# Designing a nanobody against a Planktothricoides DUF4327 protein

The target is a DUF4327 domain-containing protein from Planktothricoides, and the sequence used here may be just one domain of it.

Target sequence: MIQKVAHPMVKFQRQVRSLVESNVIKPSDSLWKIAFLYRDDWSHWKKELEEFDFTMRDPISELLAVETWEEDE

The binder is a nanobody of 121 residues, with the loops CDR1, CDR2 and CDR3.

Starting sequence: QVQLQESGGGLEQPGGSLRLSCATSGVTLRLIAMGWYRQAPGKQRELVATFIIGGFTNYADFVEGRFTISRDNAKNTVYLQMNGLRPEDTAVYYCHAIFFDSGEPDLVHYWGQGTQVTVSS

Folding the sequences together gives this model.
Amino acid sequence: MIQKVAHPMVKFQRQVRSLVESNVIKPSDSLWKIAFLYRDDWSHWKKELEEFDFTMRDPISELLAVETWEEDE
Amino acid sequence: QVQLQESGGGLEQPGGSLRLSCATSGVTLRLIAMGWYRQAPGKQRELVATFIIGGFTNYADFVEGRFTISRDNAKNTVYLQMNGLRPEDTAVYYCHAIFFDSGEPDLVHYWGQGTQVTVSS
Repeated sequence: MIQKVAHPMVKFQRQVRSLVESNVIKPSDSLWKIAFLYRDDWSHWKKELEEFDFTMRDPISELLAVETWEEDE
Repeated sequence: QVQLQESGGGLEQPGGSLRLSCATSGVTLRLIAMGWYRQAPGKQRELVATFIIGGFTNYADFVEGRFTISRDNAKNTVYLQMNGLRPEDTAVYYCHAIFFDSGEPDLVHYWGQGTQVTVSS
């Protein structure tokens, strides 16, 4: 049976979704805009995003569209 | 303890001006956004303007350049300069603040108690 432990990116995605729902950012904004909001923690999340083949120019909507966070590292 | 303190509401004539302010106190979390929402009787609360750390701002379409949001970075205070007031701007205006805690999956939201803006005809 596959473990149902939430990937750390699930929490990050939820935070970003909350920012969109609160009208702080738009789905069309680039991931780079999140960097200014995460200032203290951005090096960590940037690394996580890059491991999933995101670039900082990708729109936030692509992050929010991810249904599962699985990788073979 | 977090507190949002709004001030500056009141009664104005059409075409008049008001300046709302909202100060935060008692916060150890990192402020990432502040803004203003409004609610007229019988309507849903709606966004007026937001200020985002890093200098980005958003305005609702109905603002039409009449309102300006600004921030005093040193004091965690946000202002809404409201010019060209119209009767349809009559509402309770709420300060909204969003704080970031990277250890939590949800953002921390605070709302003020609201300040009444009334624009008579």

The site on the target is mostly helical, taking in Lys11, Arg14, Gln15, Ser18, Leu19, Glu21, Ser22, Phe36, Leu37, Tyr38, Asp41, His44 and Trp45. Loops supply Asn23, Val24 and Arg39. Residues are numbered sequentially along each chain, with no antibody numbering scheme.

All structures and outcomes here come from a structure prediction model, and none is measured in an assay. Each variant is compared with the parent, the best design so far, and succeeds it only if predicted to be better.

## 1. What happens when Ser102 becomes Thr?

Ser102 lies in the binder's CDR3. The model cannot place the starting design reliably on the target, so this residue has no known contacts. The predicted effect is neutral. Threonine keeps the hydroxyl and adds a methyl group, and the pose remains uncertain.

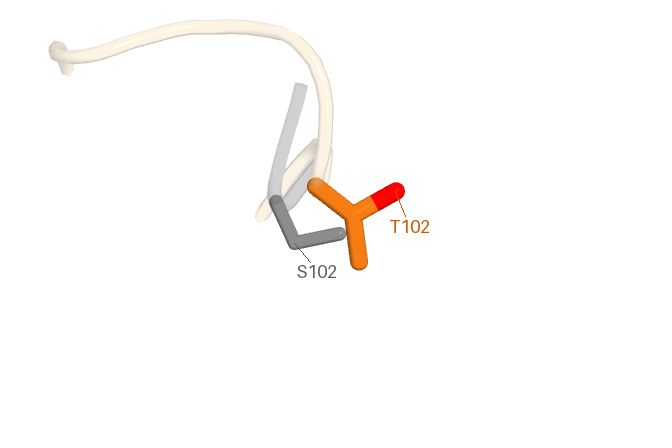
Ser102 to Thr, with the old binder laid onto the new pose and no target residue near enough to draw; close-ups show the old side chain gray, the new one orange and target residues blue. Each close-up shows one of several predicted models, with close polar atoms joined by dashes; the discussion ignores those that don't recur across predictions.

## 2. How does Arg30 to Tyr fare?

Arg30, in the binder's CDR1, also has no dependable contacts in the parent. The variant is about as likely to bind, by the model. Tyr30 hydrogen-bonds to the backbone of the target's Leu37 and rests against Arg39, but these contacts bring no clear gain, and the replacement is dropped.

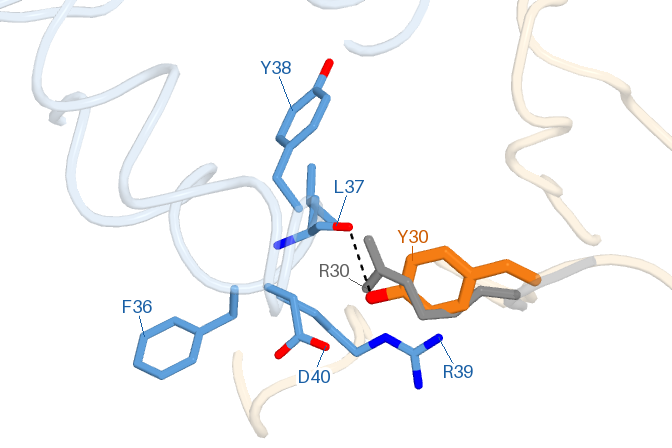
Arg30 to Tyr, with target residues Phe36, Leu37, Tyr38, Arg39 and Asp40.

## 3. What do Ile52 to Lys and Ser102 to Leu do together?

These binder residues sit in CDR2 and CDR3, neither with established partners. The predicted effect is negative. One replacement adds a charge and the other trades a hydroxyl for a hydrophobic group, but the pose is still unsettled and neither can be singled out.

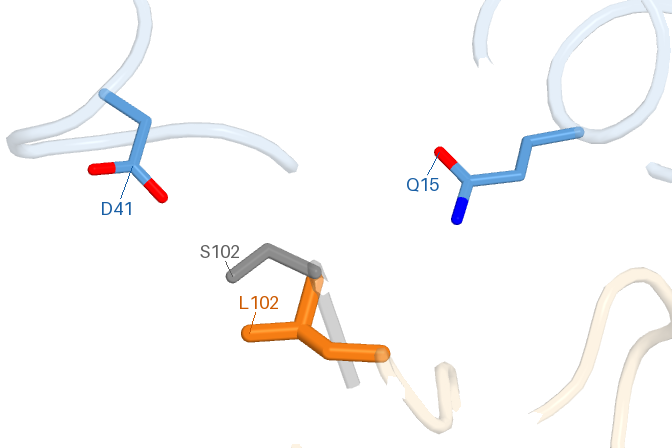
Ser102 to Leu, with the target's Gln15 and Asp41.

## 4. What follows from Phe100 to Pro?

Phe100 is an aromatic residue in the binder's CDR3, its contacts still undefined. By the model, this variant is less likely to bind. Losing the ring or constraining the backbone might be responsible, though there is no trustworthy pose to show which.

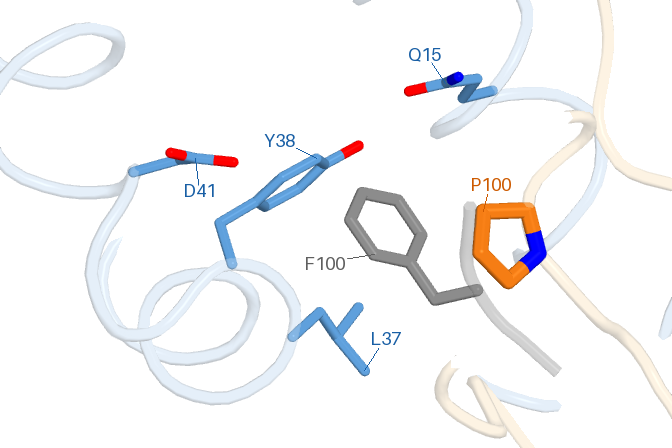
Phe100 to Pro, with the target's Gln15, Leu37, Tyr38 and Asp41.

## 5. Does Glu104 to Arg matter?

This replacement reverses a charge in the binder's CDR3, at a residue with no assigned contacts. The prediction is essentially unchanged. The nanobody still has no settled position, so little is learned about which charge suits this spot.

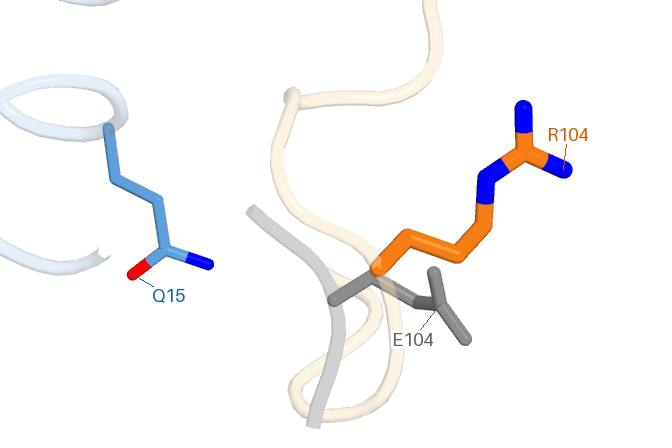
Glu104 to Arg, with the target's Gln15.

## 6. What comes of Pro105 to Phe?

Pro105 restricts the backbone of the binder's CDR3 and has no reliable contacts. The variant is far more likely to bind, by the model, and becomes the parent. A defined pose appears, with the backbone of Phe105 hydrogen-bonded to the target's Gln15. Proline lacks a backbone NH and allows few conformations, so removing it plausibly lets the loop adopt a shape that fits the site.

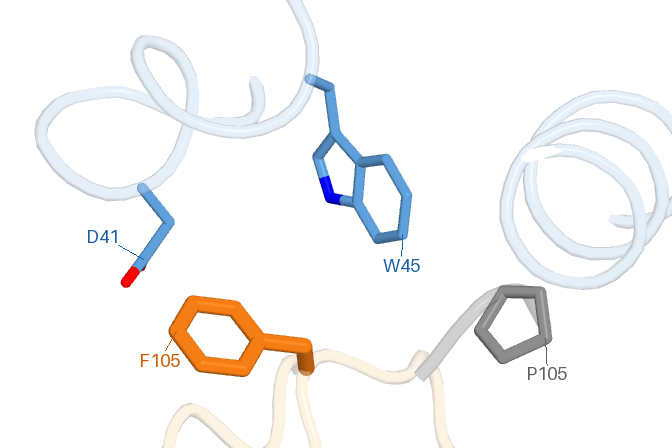
Pro105 to Phe, with the old binder laid onto the new pose, beside the target's Asp41 and Trp45.

## 7. How does Ser102 to Thr fare in this parent?

The binder's Ser102 now just grazes the target's Asp41. The predicted effect is neutral, and serine stays. Thr102 makes the same faint contact, so the extra methyl group seems to add little by itself.

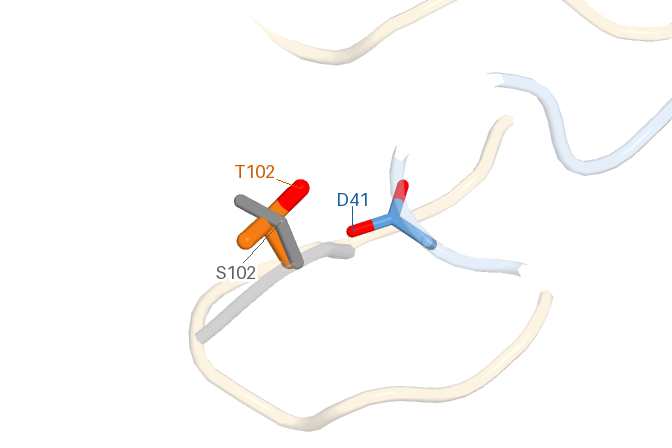
Ser102 to Thr, with the target's Asp41.

## 8. What happens when Asp106 becomes Met?

Asp106, in the binder's CDR3, forms a salt bridge with the target's Arg14, hydrogen-bonds to Gln15, and lies against both Lys11 and Gln15. The predicted effect is negative. Met106 only brushes Lys11 and Gln15, and the salt bridge and hydrogen bond are gone. An uncharged, hydrophobic side chain is probably a poor partner for this polar, positively charged stretch of helix.

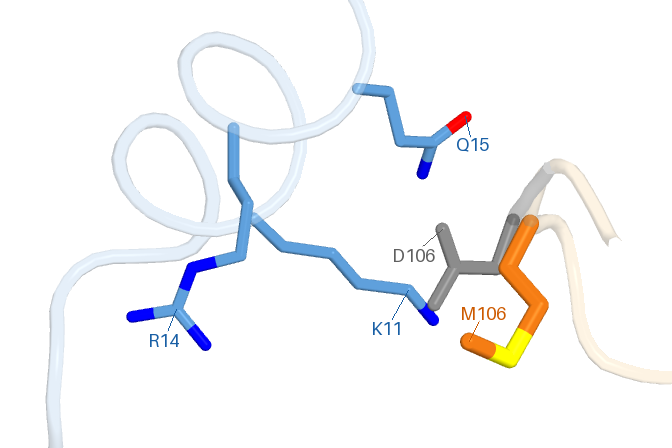
Asp106 to Met, with the target's Lys11, Arg14 and Gln15.

## 9. What do Phe100 to Tyr and Ser102 to Thr do together?

The binder's Phe100 sits against the target's Tyr38 and Asp41, while Ser102 has only slight contact with Asp41. By the model, the variant is more likely to bind, and both replacements are carried forward.

Tyr100 keeps the ring's contacts and adds a hydrogen bond to the target's Trp45. Thr102 now presses against Asp41 and hydrogen-bonds to it, and the binder's Leu107 gains contact with the target's Tyr38. These added interactions may explain the gain. Thr102 alone makes no difference, but Tyr100 is untested alone, so the credit belongs to the pair.

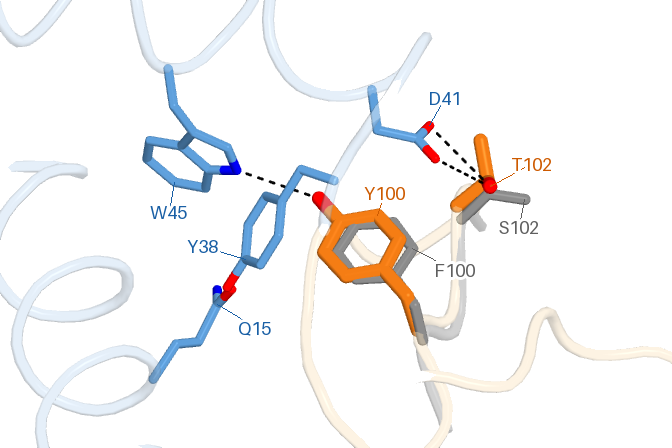
Phe100 to Tyr and Ser102 to Thr, with the target's Gln15, Tyr38, Asp41 and Trp45.

## 10. Does Ile53 to Val matter?

Ile53, in the binder's CDR2, skims the target's Phe36, Leu37 and Arg39. The variant is about as likely to bind as its parent, by the model. The shorter valine skims the same residues, suggesting that the missing carbon contributes little.

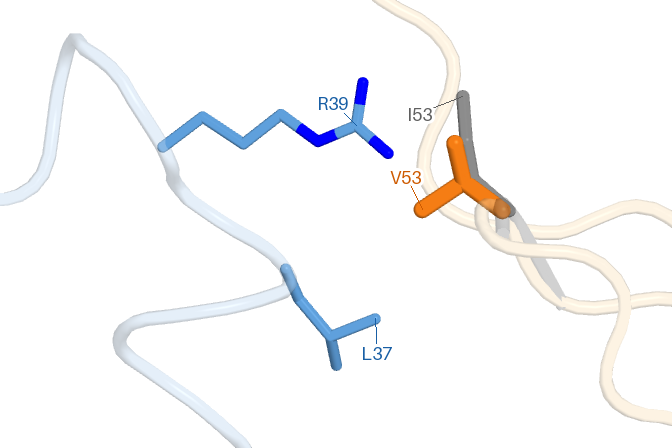
Ile53 to Val, with the target's Leu37 and Arg39.

## 11. What follows from Asp106 to Glu?

The binder's Asp106 lies against the target's Lys11 and Gln15, with its salt bridge to Arg14 and hydrogen bond to Gln15. The predicted effect is strongly negative.

Glu106 keeps the charge but pairs with Lys11, giving up Arg14 and Gln15. Elsewhere, the binder's Arg30 loses its salt bridge to the target's Asp41 and shifts from Tyr38 toward Arg39. The binder's Tyr100 switches its hydrogen bond from Trp45 to Asp41, which Phe105 now also contacts. One extra methylene apparently misplaces the carboxylate and disturbs the wider interface, so length seems to matter as well as charge.

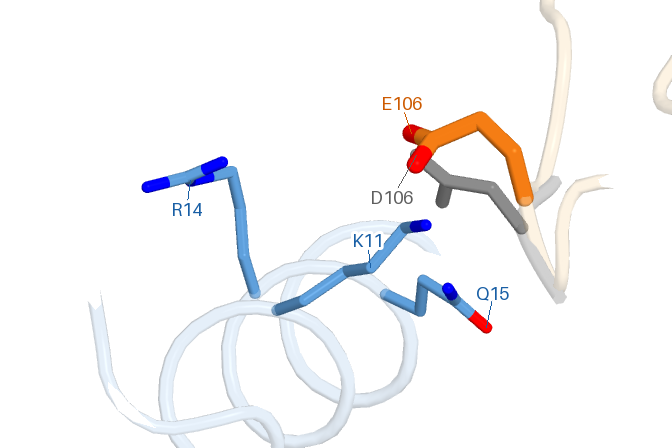
Asp106 to Glu, with the target's Lys11, Arg14 and Gln15.

## 12. How does Glu104 to Gln fare?

The binder's Glu104 hydrogen-bonds to the target's Lys11 through its own backbone. Removing the charge leaves the prediction about level. Gln104 keeps that bond, as might be expected of a contact that does not use the side chain.

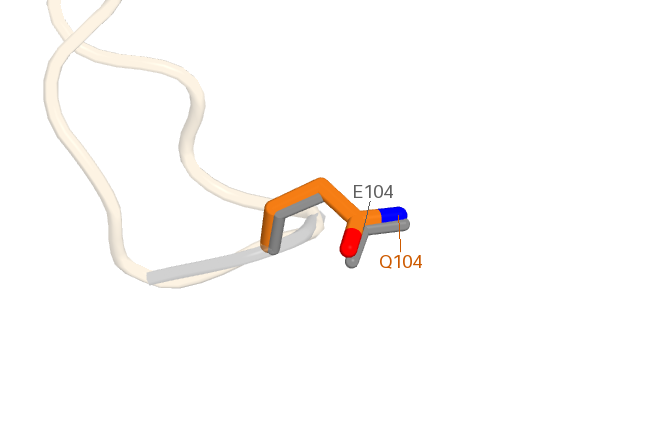
Glu104 to Gln, with no target residue near enough to draw.

## 13. What comes of Ala33 to Val?

Ala33, in the binder's CDR1, nestles against the target's Val24. This variant is much less likely to bind, by the model.

Val33 still meets Val24, but the binder's Asn58 loses its hydrogen bond to the backbone of the target's Asn23, and Arg30 loses its Tyr38 contact and Asp41 salt bridge. New contacts, from the binder's Arg30 to Arg39, Ile52 to Phe36 and Tyr100 to Asp41, do not compensate. The branched side chain probably needs more room than is available and nudges the nanobody out of position.

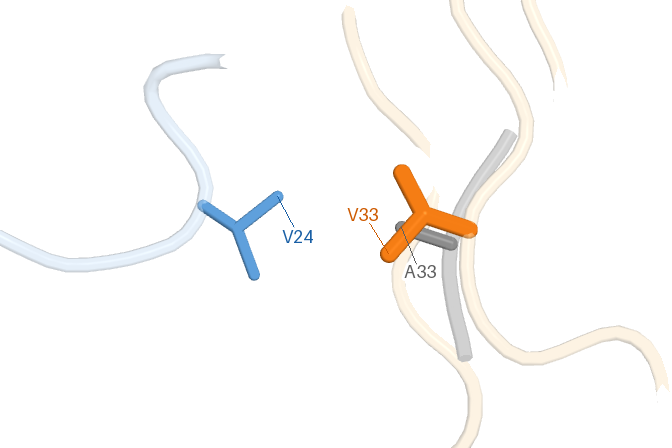
Ala33 to Val, with the target's Val24.

## 14. What do Arg30 to Tyr and Asn58 to Leu do together?

The binder's Arg30 hydrogen-bonds to the backbone of the target's Leu37 and Tyr38, lies along Tyr38 and forms a salt bridge with Asp41, although it is near the like-charged Arg39. Asn58, in CDR2, hydrogen-bonds to the backbone of the target's Asn23. The predicted effect is large and negative.

Tyr30 merely rests on Arg39, and Leu58 on Asn23. The binder's Phe56 loses the target's Phe36, and the hydrogen bonds from Tyr100 to Trp45 and Thr102 to Asp41 break, while Tyr100 and Phe105 form new contacts with Asp41. Lost polar interactions are the likely cause, but the blame cannot be divided. The earlier neutral result for Tyr30 comes from a parent with no settled pose, so it says little here.

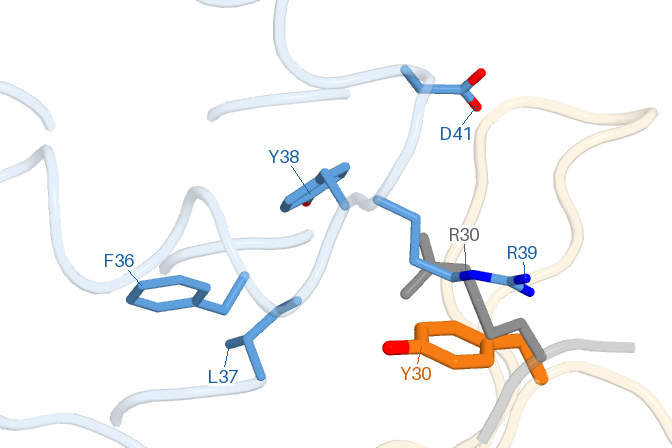
Arg30 to Tyr, with the target's Phe36, Leu37, Tyr38, Arg39 and Asp41.

## 15. What happens when Phe105 becomes Asn?

The binder's Phe105 leans on the target's His44 and Trp45, and its backbone hydrogen-bonds to Gln15. The predicted effect is positive, and this variant becomes the parent. Asn105 keeps the backbone bond and the His44 contact but no longer lies against Trp45. The contacts do not explain the gain, though it suggests that the earlier advance owes more to removing proline than to adding a ring.

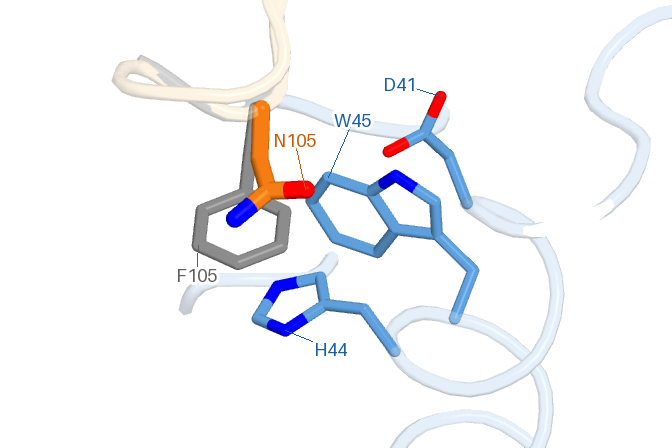
Phe105 to Asn, with the target's Asp41, His44 and Trp45.

## 16. Does Glu104 to Arg matter in this parent?

The binder's Glu104 still reaches the target's Lys11 through a backbone hydrogen bond. By the model, the variant is about equally likely to bind. Arg104 preserves the bond, and with acidic, neutral and basic residues faring alike, this side chain appears to play little part.

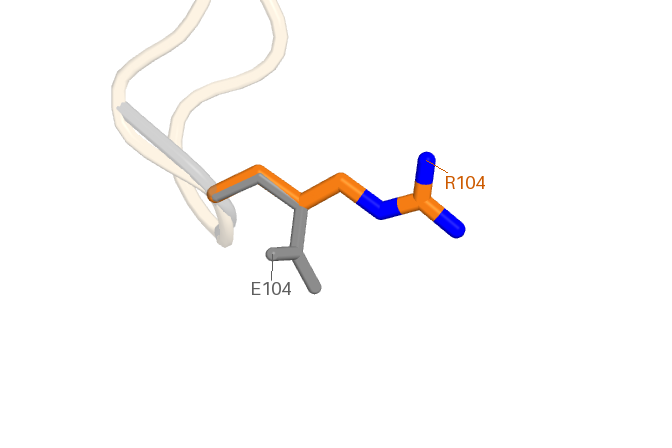
Glu104 to Arg, with no target residue near enough to draw.

## 17. What do Ala33 to Ser and Ile53 to Val do together?

The binder's Ala33 sits against the target's Val24, and Ile53 lightly touches Phe36 and Leu37. The predicted effect is neutral, and neither replacement is kept. Ser33 makes fainter contact with Val24, while Val53 retains the light contacts. Serine is close to alanine in size, which fits the idea that position 33 has room only for a small residue.

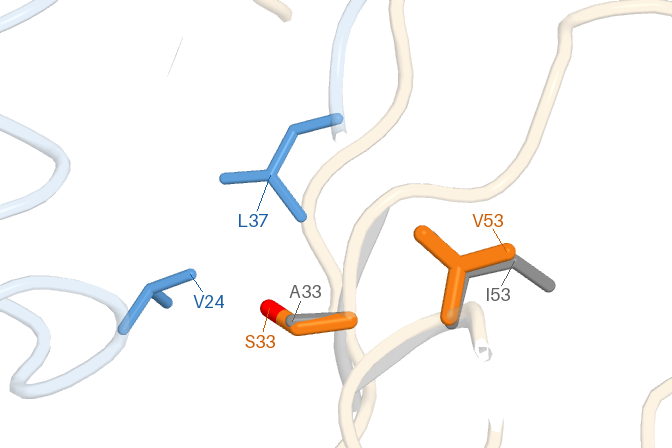
Ala33 to Ser and Ile53 to Val, with the target's Val24 and Leu37.

## 18. How does Ile53 to Val fare alone in this parent?

The binder's Ile53 remains at the fringe of the target's Phe36 and Leu37. The prediction hardly moves, and isoleucine stays. Val53 settles more closely against Leu37, but this small hydrophobic contact apparently counts for little.

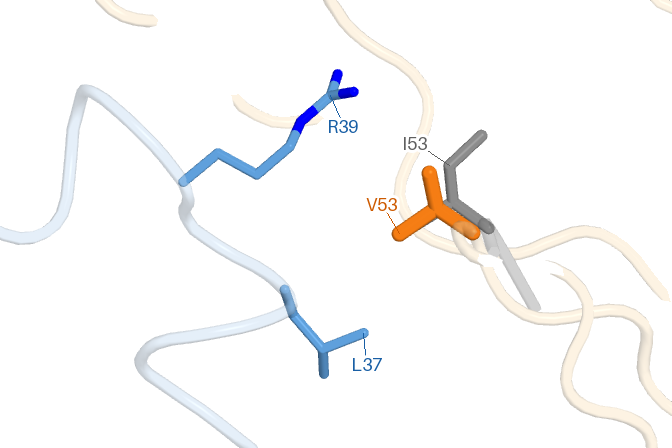
Ile53 to Val, with the target's Leu37 and Arg39.

## Which design is best, and what does this target want?

The best design is variant 15, which carries Phe100 to Tyr, Ser102 to Thr and Pro105 to Asn, all in CDR3. By the model, it is far more likely to bind than the starting design, and its interface is predicted with confidence.

Final sequence: QVQLQESGGGLEQPGGSLRLSCATSGVTLRLIAMGWYRQAPGKQRELVATFIIGGFTNYADFVEGRFTISRDNAKNTVYLQMNGLRPEDTAVYYCHAIFYDTGENDLVHYWGQGTQVTVSS

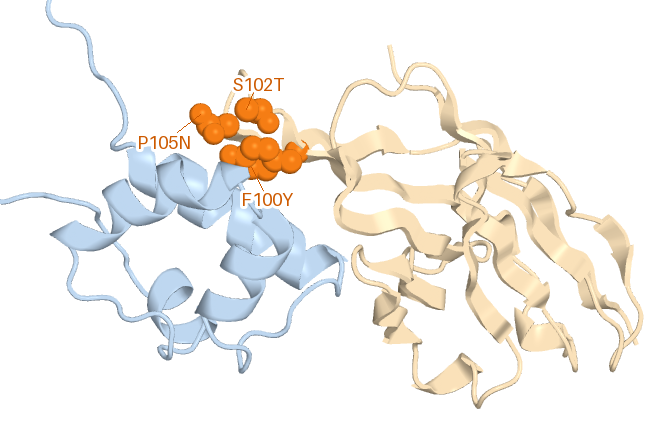
The whole final complex, with the target pale blue, the binder pale orange and side chains that differ from the start as orange spheres.

The predictions favor a CDR3 that makes well-placed polar contacts with the target's helices. Binder position 105 does best as asparagine among the residues tried, with its backbone bonded to the target's Gln15. Position 106 calls for aspartate, short and acidic, to engage Arg14 and Gln15. Tyr100 and Thr102 are favored as a pair, offering a ring to the target's Tyr38 and hydrogen bonds to Trp45 and Asp41.

Outside CDR3, the predictions favor a small residue at binder position 33, facing the target's Val24. They also favor keeping Arg30 and Asn58, which bond to the target's backbone, with Arg30 also pairing with Asp41. Hydrophobic contacts fill out the modelled interface: the binder's Ile32 meets Leu37, Ile52 meets Val24, Phe56 meets Phe36, and Ile98 and Leu107 meet Leu19, though their individual importance is not established. Position 104 tolerates either charge or none, and position 53 takes isoleucine or valine.

The predictions argue against proline at 100 or 105, methionine or even glutamate at 106, valine at 33, and giving up Arg30 and Asn58 together.